# Designing a minibinder against Ribonuclease VapC

The target is Ribonuclease VapC from Verrucomicrobiae.

Target sequence: MPATGNVLLDTTIVIAHFRNDPALDSKLAQAATLYLPWAVLGELYYGAYKSDHRAKTLRQVRIFLNAVVLLTPSEITAELYGQIKSTLAVAGTPIPENDIWIAALAREHRLPLATRDDHFTIVTGLTVLKW

Starting binder sequence: GPSEEAKEKVKKVIAPILLEFDKTGSVNTPEMKRLIKELAKEVKKYGFSPEELFEALVEAKKELAKKVPAIEKVPPALHLVVVSWVFN

This is the structural model for those sequences.
């Protein structure tokens, strides 16, 4: 049975999965391959280490990482970051630094980005899936 | 950790889950919900951790794909969702 195509995830989607949102889990199961930006993994570990439930949250992160393909930056990622950041600065609509890196990876790999975050809607050249 | 006998019993319950997903493309069918509830019972009975269940799903997919090659296309995201459903 063919699944939905490849999808890049941001932190909001992973956190929603950790919180057992059944509508989200249905969408995750439909994806052919889940991609995770390294910046998102950093945010997940930060969240785990500051959590009152550190051991449980670390376990969730490590299981999640086993089911995804981790994306790390390249020179192409860095050039796209600069282009996106410059465009947003000219428009007067900055977004958080990690969101710029996530958007750069999505554009580099031509991946739709699944997110609950409104920050990505203003980034040109990005297909956003509001899950 | 669970014995080899327990792992084999759990993998037998996993195989129908993989087949149902291959057939329907969905985790939201009544049959899938029934199968995951049965898996949750076996997981609790034998004391599987989330990590041990994830590995059992990987192994069961590999073994079933030898008999039913289409199973190779079942995405790893299904394993993640099943583990989440069983433990939450």
């Amino acid at each position: 049975m063919p699944a939905t195509g490849n999808v890049l995830l941001d932190t909001t989607i992973v956190i929603a999965h950790f919180r057992n949102d059944p509508a989200l889990d249905s969408k995750l199961a439909q994806a052919a391959t889940l991609y995770l930006p390294w910046a998102v993994l950093g945010e997940l570990y930060y969240g785990a280490y500051k959590s009152d439930h550190r051991a449980k949250t670390l376990r969730q992160v490590r299981i999640f990482l086993n089911a995804v393909v981790l994306l790390t930056p390249s020179e192409i990622t860095a050039e796209l970051y600069g282009q996106i950041k410059s465009t947003l600065a000219v428009a007067g609509t900055p977004i958080p630094e990690n969101d710029i890196w996530i958007a750069a990876l999505a554009r580099e790999h031509r991946l739709p980005l699944a997110t609950r975050d409104d920050h990505f809607t203003i980034v040109t050249g990005l297909t956003v899936l509001k899950w | 950790g669970p014995s080899e006998e327990a792992k084999e019993k759990v993998k037998k319950v996993i195989a129908p889950i993989l087949l149902e997903f291959d057939k329907t493309g969905s985790v939201n069918t009544p049959e899938m919900k029934r199968l995951i509830k049965e898996l949750a019972k076996e997981v609790k009975k034998y004391g599987f951790s989330p990590e041990e269940l994830f590995e059992a799903l990987v192994e069961a997919k590999k073994e079933l794909a030898k008999k039913v090659p289409a199973i190779e296309k079942v995405p790893p995201a299904l394993h993640l969702v099943v583990v989440s459903w069983v433990f939450n």

All structures and outcomes here are computed predictions, and none has been tested in the laboratory.

## The target's Ile63 and Asp25 surfaces

Round 1 makes F54L and S84Q in the starting binder, and predicted binding is reduced. The binder's Phe54 lies across the target's Ile63, Asn66 and Ala67, whereas the smaller leucine reaches only Asn66. Gln84 does more than the serine it replaces, resting on the target's His17 and hydrogen bonding to Asn20. The lost aromatic coverage may outweigh that addition, though contacts also shift elsewhere. The starting design remains the current lead.

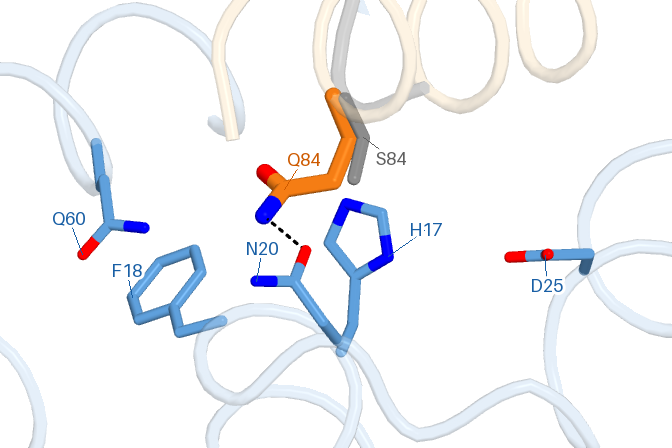
S84Q near the target's His17, Asn20 and Asp25, with the old side chain gray, the new one orange and target residues blue. The close-ups each come from a single predicted structure, whose polar contacts are dashed; some don't hold up in repeat predictions, and the text doesn't count them.

With D22L and V81I in round 2, predicted binding is essentially unchanged. Leu22 settles against the target's Met1, which the aspartate only grazes, and Ile81 meets the same target residues as valine, Asp25 and Ala29. Meanwhile the binder's Val27 and Asn28 let go of the target's Ser26, so the changes may cancel. Neither substitution is kept.

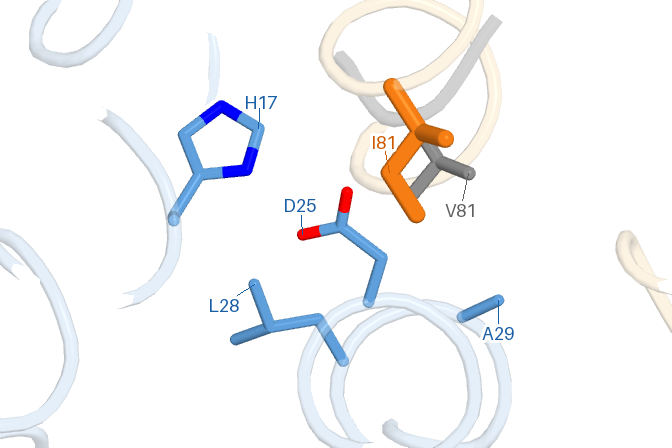
V81I beside the target's His17, Asp25, Leu28 and Ala29.

Round 3 combines S84R and N88T and comes out ahead in the prediction. Where Ser84 hardly reaches the target, arginine lies against His17 and Asn20, hydrogen bonds to the Asn20 backbone and forms a salt bridge with Asp25. A long, positive side chain suits this polar patch and its carboxylate. Thr88 touches the target's Asn20 as asparagine does, so Arg84 is the likelier contributor, although it is not tested alone. Both enter the current lead.

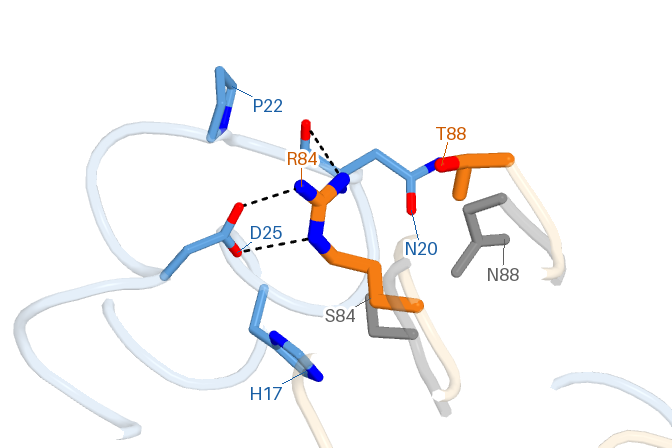
S84R and N88T with the target's His17, Asn20, Pro22 and Asp25.

F54Y and A77K, in round 4, bring a large predicted loss, with no reliable binding pose. In the current lead, Phe54 covers the target's Ile63, Asn66 and Ala67, and Ala77 sits against its Leu34. Tyrosine adds a hydroxyl that needs room and a partner, while lysine brings length and charge to a nonpolar contact. Either could be responsible, and both are dropped.

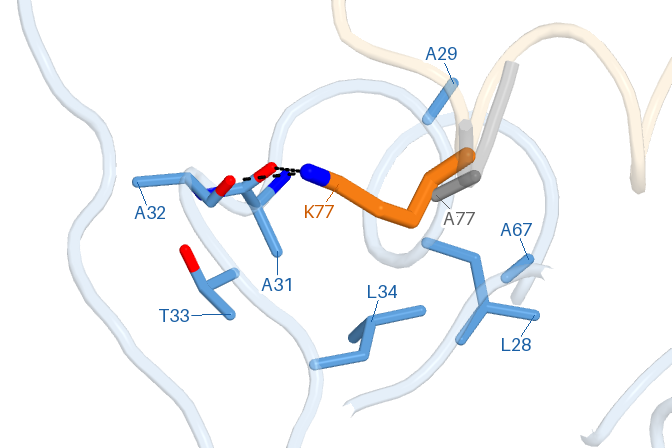
A77K among the target's Leu28, Ala29, Leu34 and Ala67.

Round 5 tries E51F and R84I, and predicted binding is sharply reduced, again without a dependable pose. The binder's Glu51 pairs with the target's Arg59 and leans on Ile63, while Arg84 pairs with the target's Asp25. Phenylalanine and isoleucine can form neither salt bridge, and isoleucine cannot replace the arginine's hydrogen bond to Asn20. Losing this polar pairing plausibly explains the result, and the current lead stands.

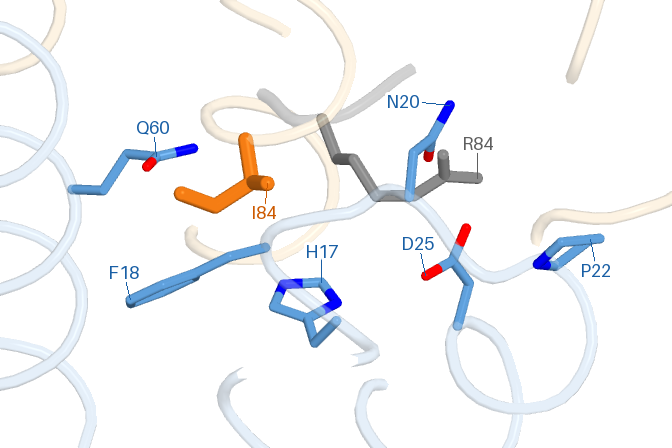
R84I facing the target's His17, Asn20, Pro22 and Asp25.

## Around the target's Leu34, Phe64 and Ala67

The substitutions of round 6, P50A and P76F, fall far behind in the prediction. The binder shifts on the target: Pro76 rests on Ala67, but Phe76 ends up at Asn20, and position 50 moves from skimming Ile63 to skimming Met1 and Ala29. The binder's Glu51, Leu80 and Arg84 lose packing as well. The large ring may not fit where proline sits, though removing either proline could also alter the backbone. Neither change is retained.

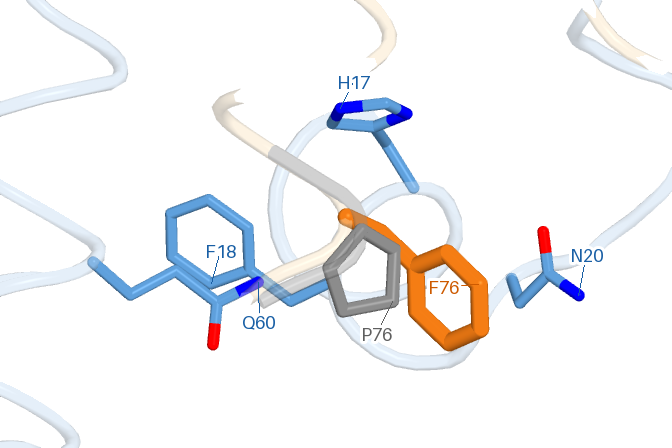
P76F near the target's His17, Phe18, Asn20 and Gln60, with the old binder laid onto the new pose.

Round 7 pairs P50Y with L80S, which is predicted to be very harmful and leaves no trustworthy pose. The binder's Leu80 normally fills a hydrophobic patch formed by the target's Ile63, Phe64 and Ala67, and a short, polar serine would leave it poorly covered. Tyrosine also adds considerable bulk where Pro50 only brushes Ile63, so the cause is not isolated. The pair is discarded.

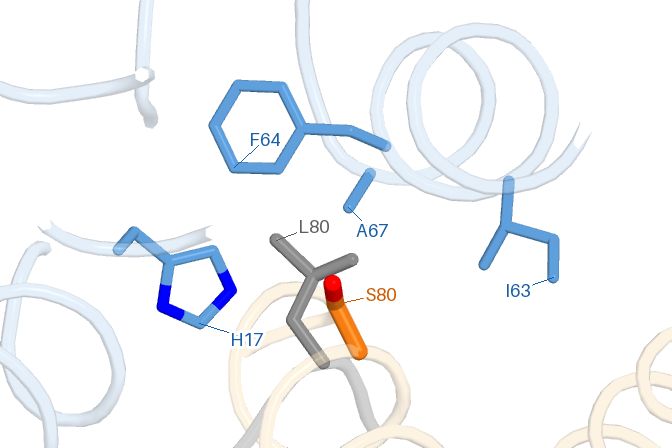
L80S opposite the target's His17, Ile63, Phe64 and Ala67.

V74M and A77V give a predicted loss in round 8. Position 74 makes no consistent target contact as either valine or methionine. Ala77 touches the target's Leu34, but Val77 is found against Ile63 and Phe64, with the binder in a different pose. Together with the earlier lysine, this suggests that the Leu34 site favors a very small side chain. The current lead is unchanged.

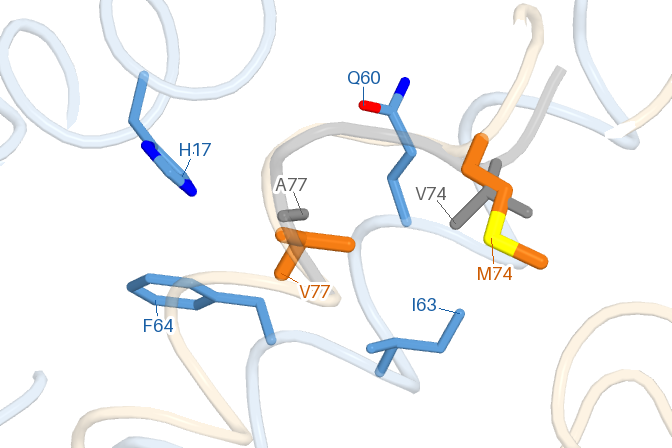
A77V and V74M with the target's His17, Gln60, Ile63 and Phe64, the old binder laid onto the new pose.

In round 9, E51N and P76A come out behind in the prediction and are set aside. Ala76 preserves the proline's contact with the target's Ala67. Asn51, shorter than glutamate and neutral, gives up both the salt bridge and the packing with the target's Arg59, and only grazes Ile63. The contacts point to position 51, where polarity without charge seems insufficient.

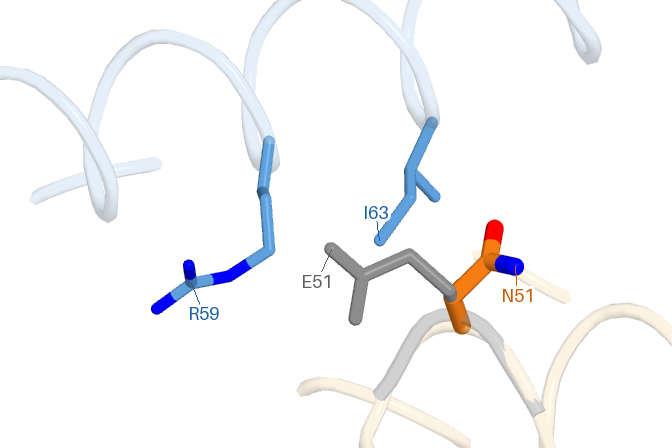
E51N next to the target's Arg59 and Ile63.

## The target's stretch from Asp25 to Ala32

Round 10 introduces L78F and W85R, and predicted binding is improved. Phenylalanine packs against the target's Ala29, which Leu78 scarcely reaches. Trp85 rests on and hydrogen bonds to the target's Asp25, whereas Arg85 forms a salt bridge with it, joining Arg84 at that carboxylate. Fuller nonpolar contact and better charge pairing could each help, and their shares cannot be separated. Both are carried into the current lead.

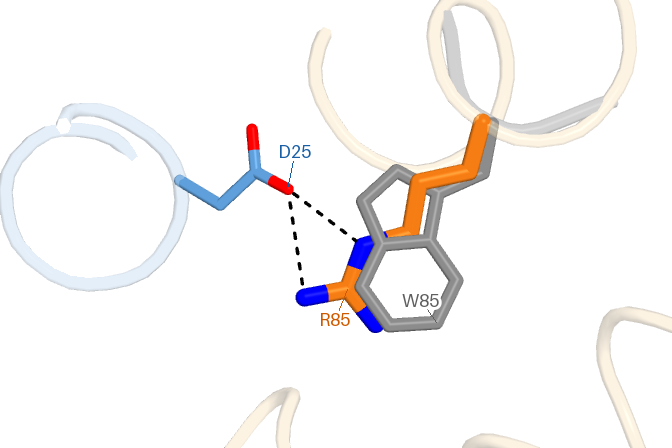
W85R beside the target's Asp25.

P75E and V81I, in round 11, are predicted to be harmful and are not kept. Pro75 lightly touches the target's Ala29, Ala31 and Ala32. In the changed pose, Glu75 instead forms a salt bridge with the target's Arg59 and contacts Gln60, while position 81 moves from Asp25 to Ile63 and Asn66. Since Ile81 stays in place in round 2, the glutamate is the stronger suspect, perhaps favoring a competing arrangement near the arginine.

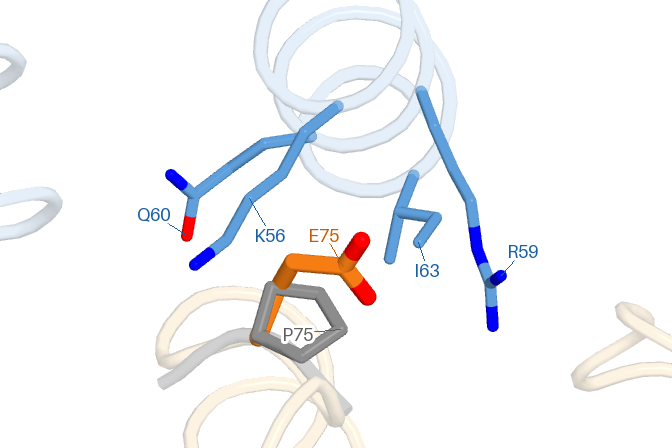
P75E with the target's Lys56, Arg59, Gln60 and Ile63, the old binder laid onto the new pose.

Round 12 makes P75H and R85K, for a predicted loss. His75 lies more firmly on the target's Ala32 than proline does, Lys85 keeps the salt bridge to Asp25 and packs against it, and the binder's Val81 gains contact with the target's Leu28. These contacts do not explain the result. Proline's rigidity or arginine's broader hydrogen bonding may matter, and the current lead keeps both.

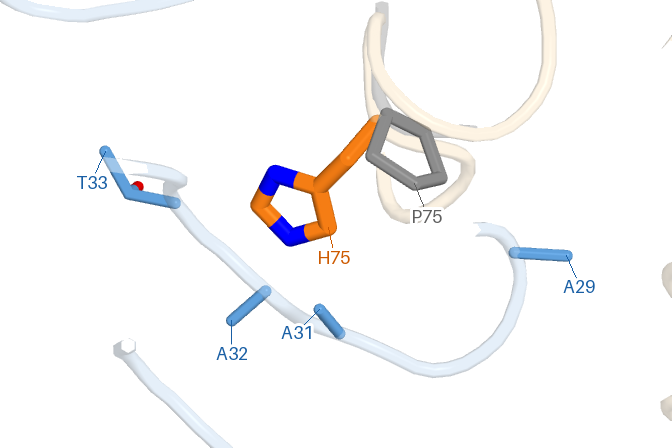
P75H alongside the target's Ala29, Ala31, Ala32 and Thr33.

## The target's helix from Arg59 to Ala67

A predicted gain follows D22H and E51D in round 13. His22 only brushes the target's Met1, where Asp22 has no regular partner. Asp51 keeps the glutamate's packing on the target's Arg59 and Ile63, but its salt bridge goes to Arg62 instead of Arg59. The shorter acid may place its charge better along this basic helix, although a contribution from His22 cannot be excluded. This design becomes the current lead.

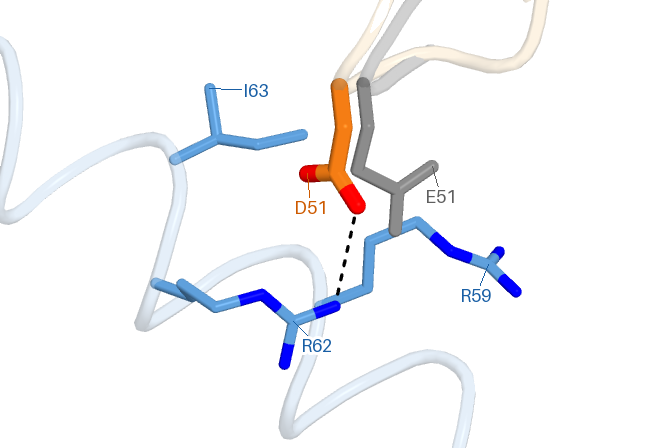
E51D with the target's Arg59, Arg62 and Ile63.

Round 14 tests F54Y with V81H and lands far behind in the prediction, with no credible pose. Histidine puts a larger, polar ring where the compact Val81 meets the target's Asp25. Tyrosine again replaces the phenylalanine that spans the target's Ile63, Asn66 and Ala67. Both designs containing Tyr54 lose their pose, which casts suspicion on the hydroxyl, but each has another disruptive candidate. Neither substitution is adopted.

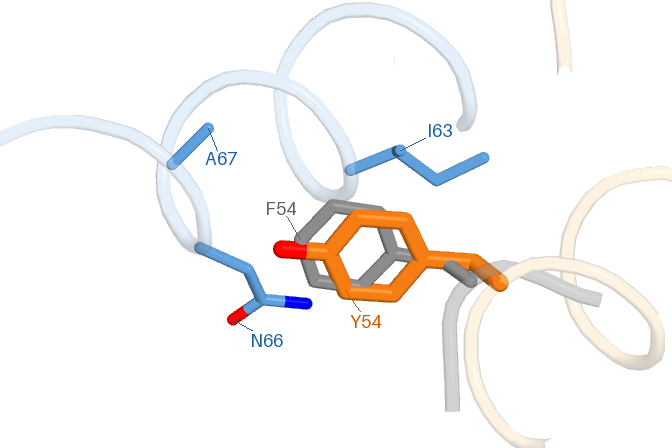
F54Y over the target's Ile63, Asn66 and Ala67.

With D51V and F54H in round 15, predicted binding is greatly reduced. Val51 still touches the target's Ile63 but loses the Arg62 salt bridge and the Arg59 contact. His54 likewise holds only Ile63, giving up Asn66 and Ala67, and the binder's Pro50 comes away from the target's Arg59. This helix appears to favor an acid beside a broad, nonpolar ring, and the current lead retains both.

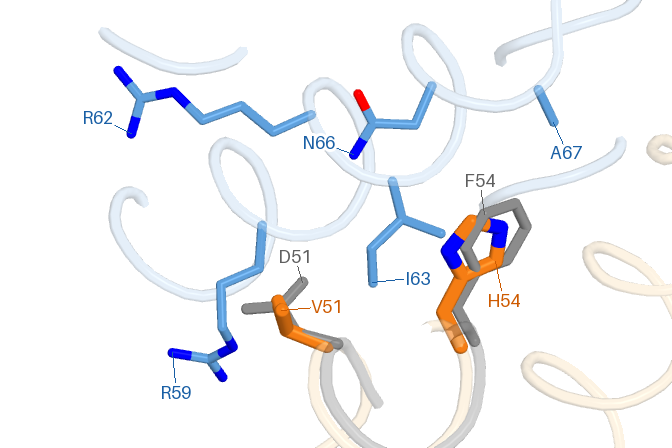
F54H and D51V against the target's Arg59, Arg62, Ile63, Asn66 and Ala67.

## The target's Ala29 and Phe64 regions

Round 16 applies F78M and L80A, a large predicted loss that is not carried forward. Methionine preserves the phenylalanine's contact with the target's Ala29. Ala80, however, only skims His17 and Ala67, whereas leucine packs into Ile63, Phe64 and Ala67. The binder's Asp51 also loses packing, and new contacts from its Pro50, Val83 and Arg84 do not compensate. As with serine, a side chain too short for the hydrophobic patch is the probable problem.

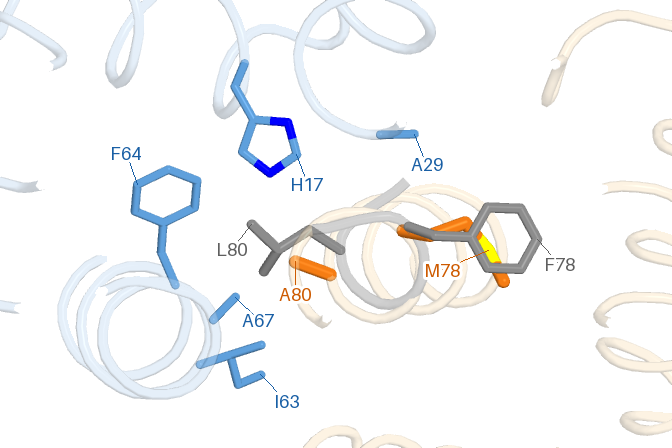
L80A and F78M with the target's His17, Ala29, Ile63, Phe64 and Ala67.

V27H and A77P, in round 17, are predicted to be strongly harmful and are dropped. His27 extends the valine's contact with the target's Asp25 to Ser26 and Ala29, and hydrogen bonds to the Ser26 backbone. Pro77 still touches the target's Leu34. Yet the binder loses Phe78's packing on Ala29, Arg85's salt bridge to Asp25 and a hydrogen bond from Thr88 to Asn20. Histidine may crowd these contacts, or proline may distort the binder helix that presents them.

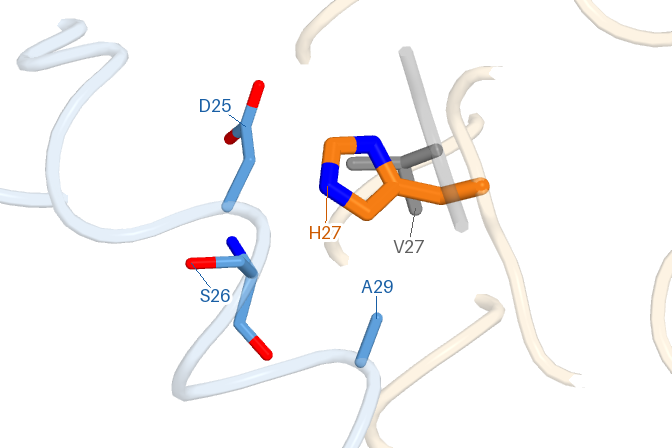
V27H near the target's Asp25, Ser26 and Ala29.

## The best design and what the target favors

The best design is the lead from round 13, carrying D22H, E51D, L78F, S84R, W85R and N88T. It comes out far ahead of the start in the prediction, with a confidently modelled interface.

Final binder sequence: GPSEEAKEKVKKVIAPILLEFHKTGSVNTPEMKRLIKELAKEVKKYGFSPDELFEALVEAKKELAKKVPAIEKVPPAFHLVVVRRVFT

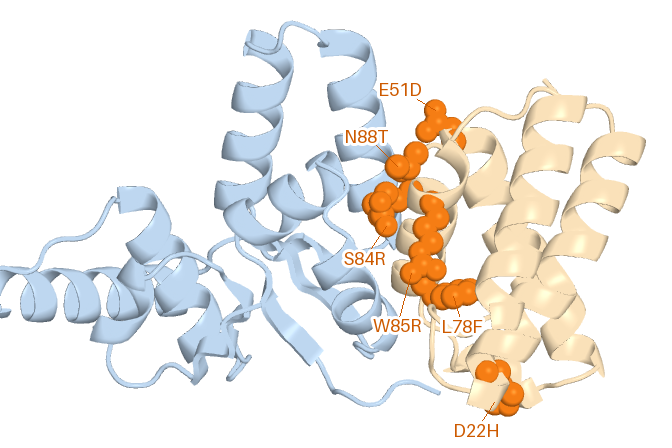
The whole final complex, with the target pale blue, the binder pale orange and the side chains that differ from the start as orange spheres.

The predictions favor nonpolar packing flanked by complementary charges. The binder's Phe54 covers the target's Ile63, Asn66 and Ala67, and Leu80 fills the patch at Ile63, Phe64 and Ala67. Compact side chains suit binder positions 76 and 77, against Ala67 and Leu34, while Phe21 and Phe78 rest on the target's Ala29.

On one flank, the target's Arg59 and Arg62 favor an acid at binder position 51, with aspartate in the best design. On the other, its Asp25 favors arginines at 84 and 85, with Val27 and Val81 packed nearby. Arg84 and Thr88 also engage the target's Asn20, and the backbone of the binder's Gly25 hydrogen bonds to the target's Gln30.

Because the substitutions come in pairs, individual preferences remain inferences. The predictions argue against shrinking Leu80, replacing Phe54 with leucine or a more polar ring, enlarging Ala77, putting a bulky ring at 76, replacing Pro75, or removing the charges at 51 and 84. They also disfavor new contacts that come with a shifted pose or the loss of these established ones.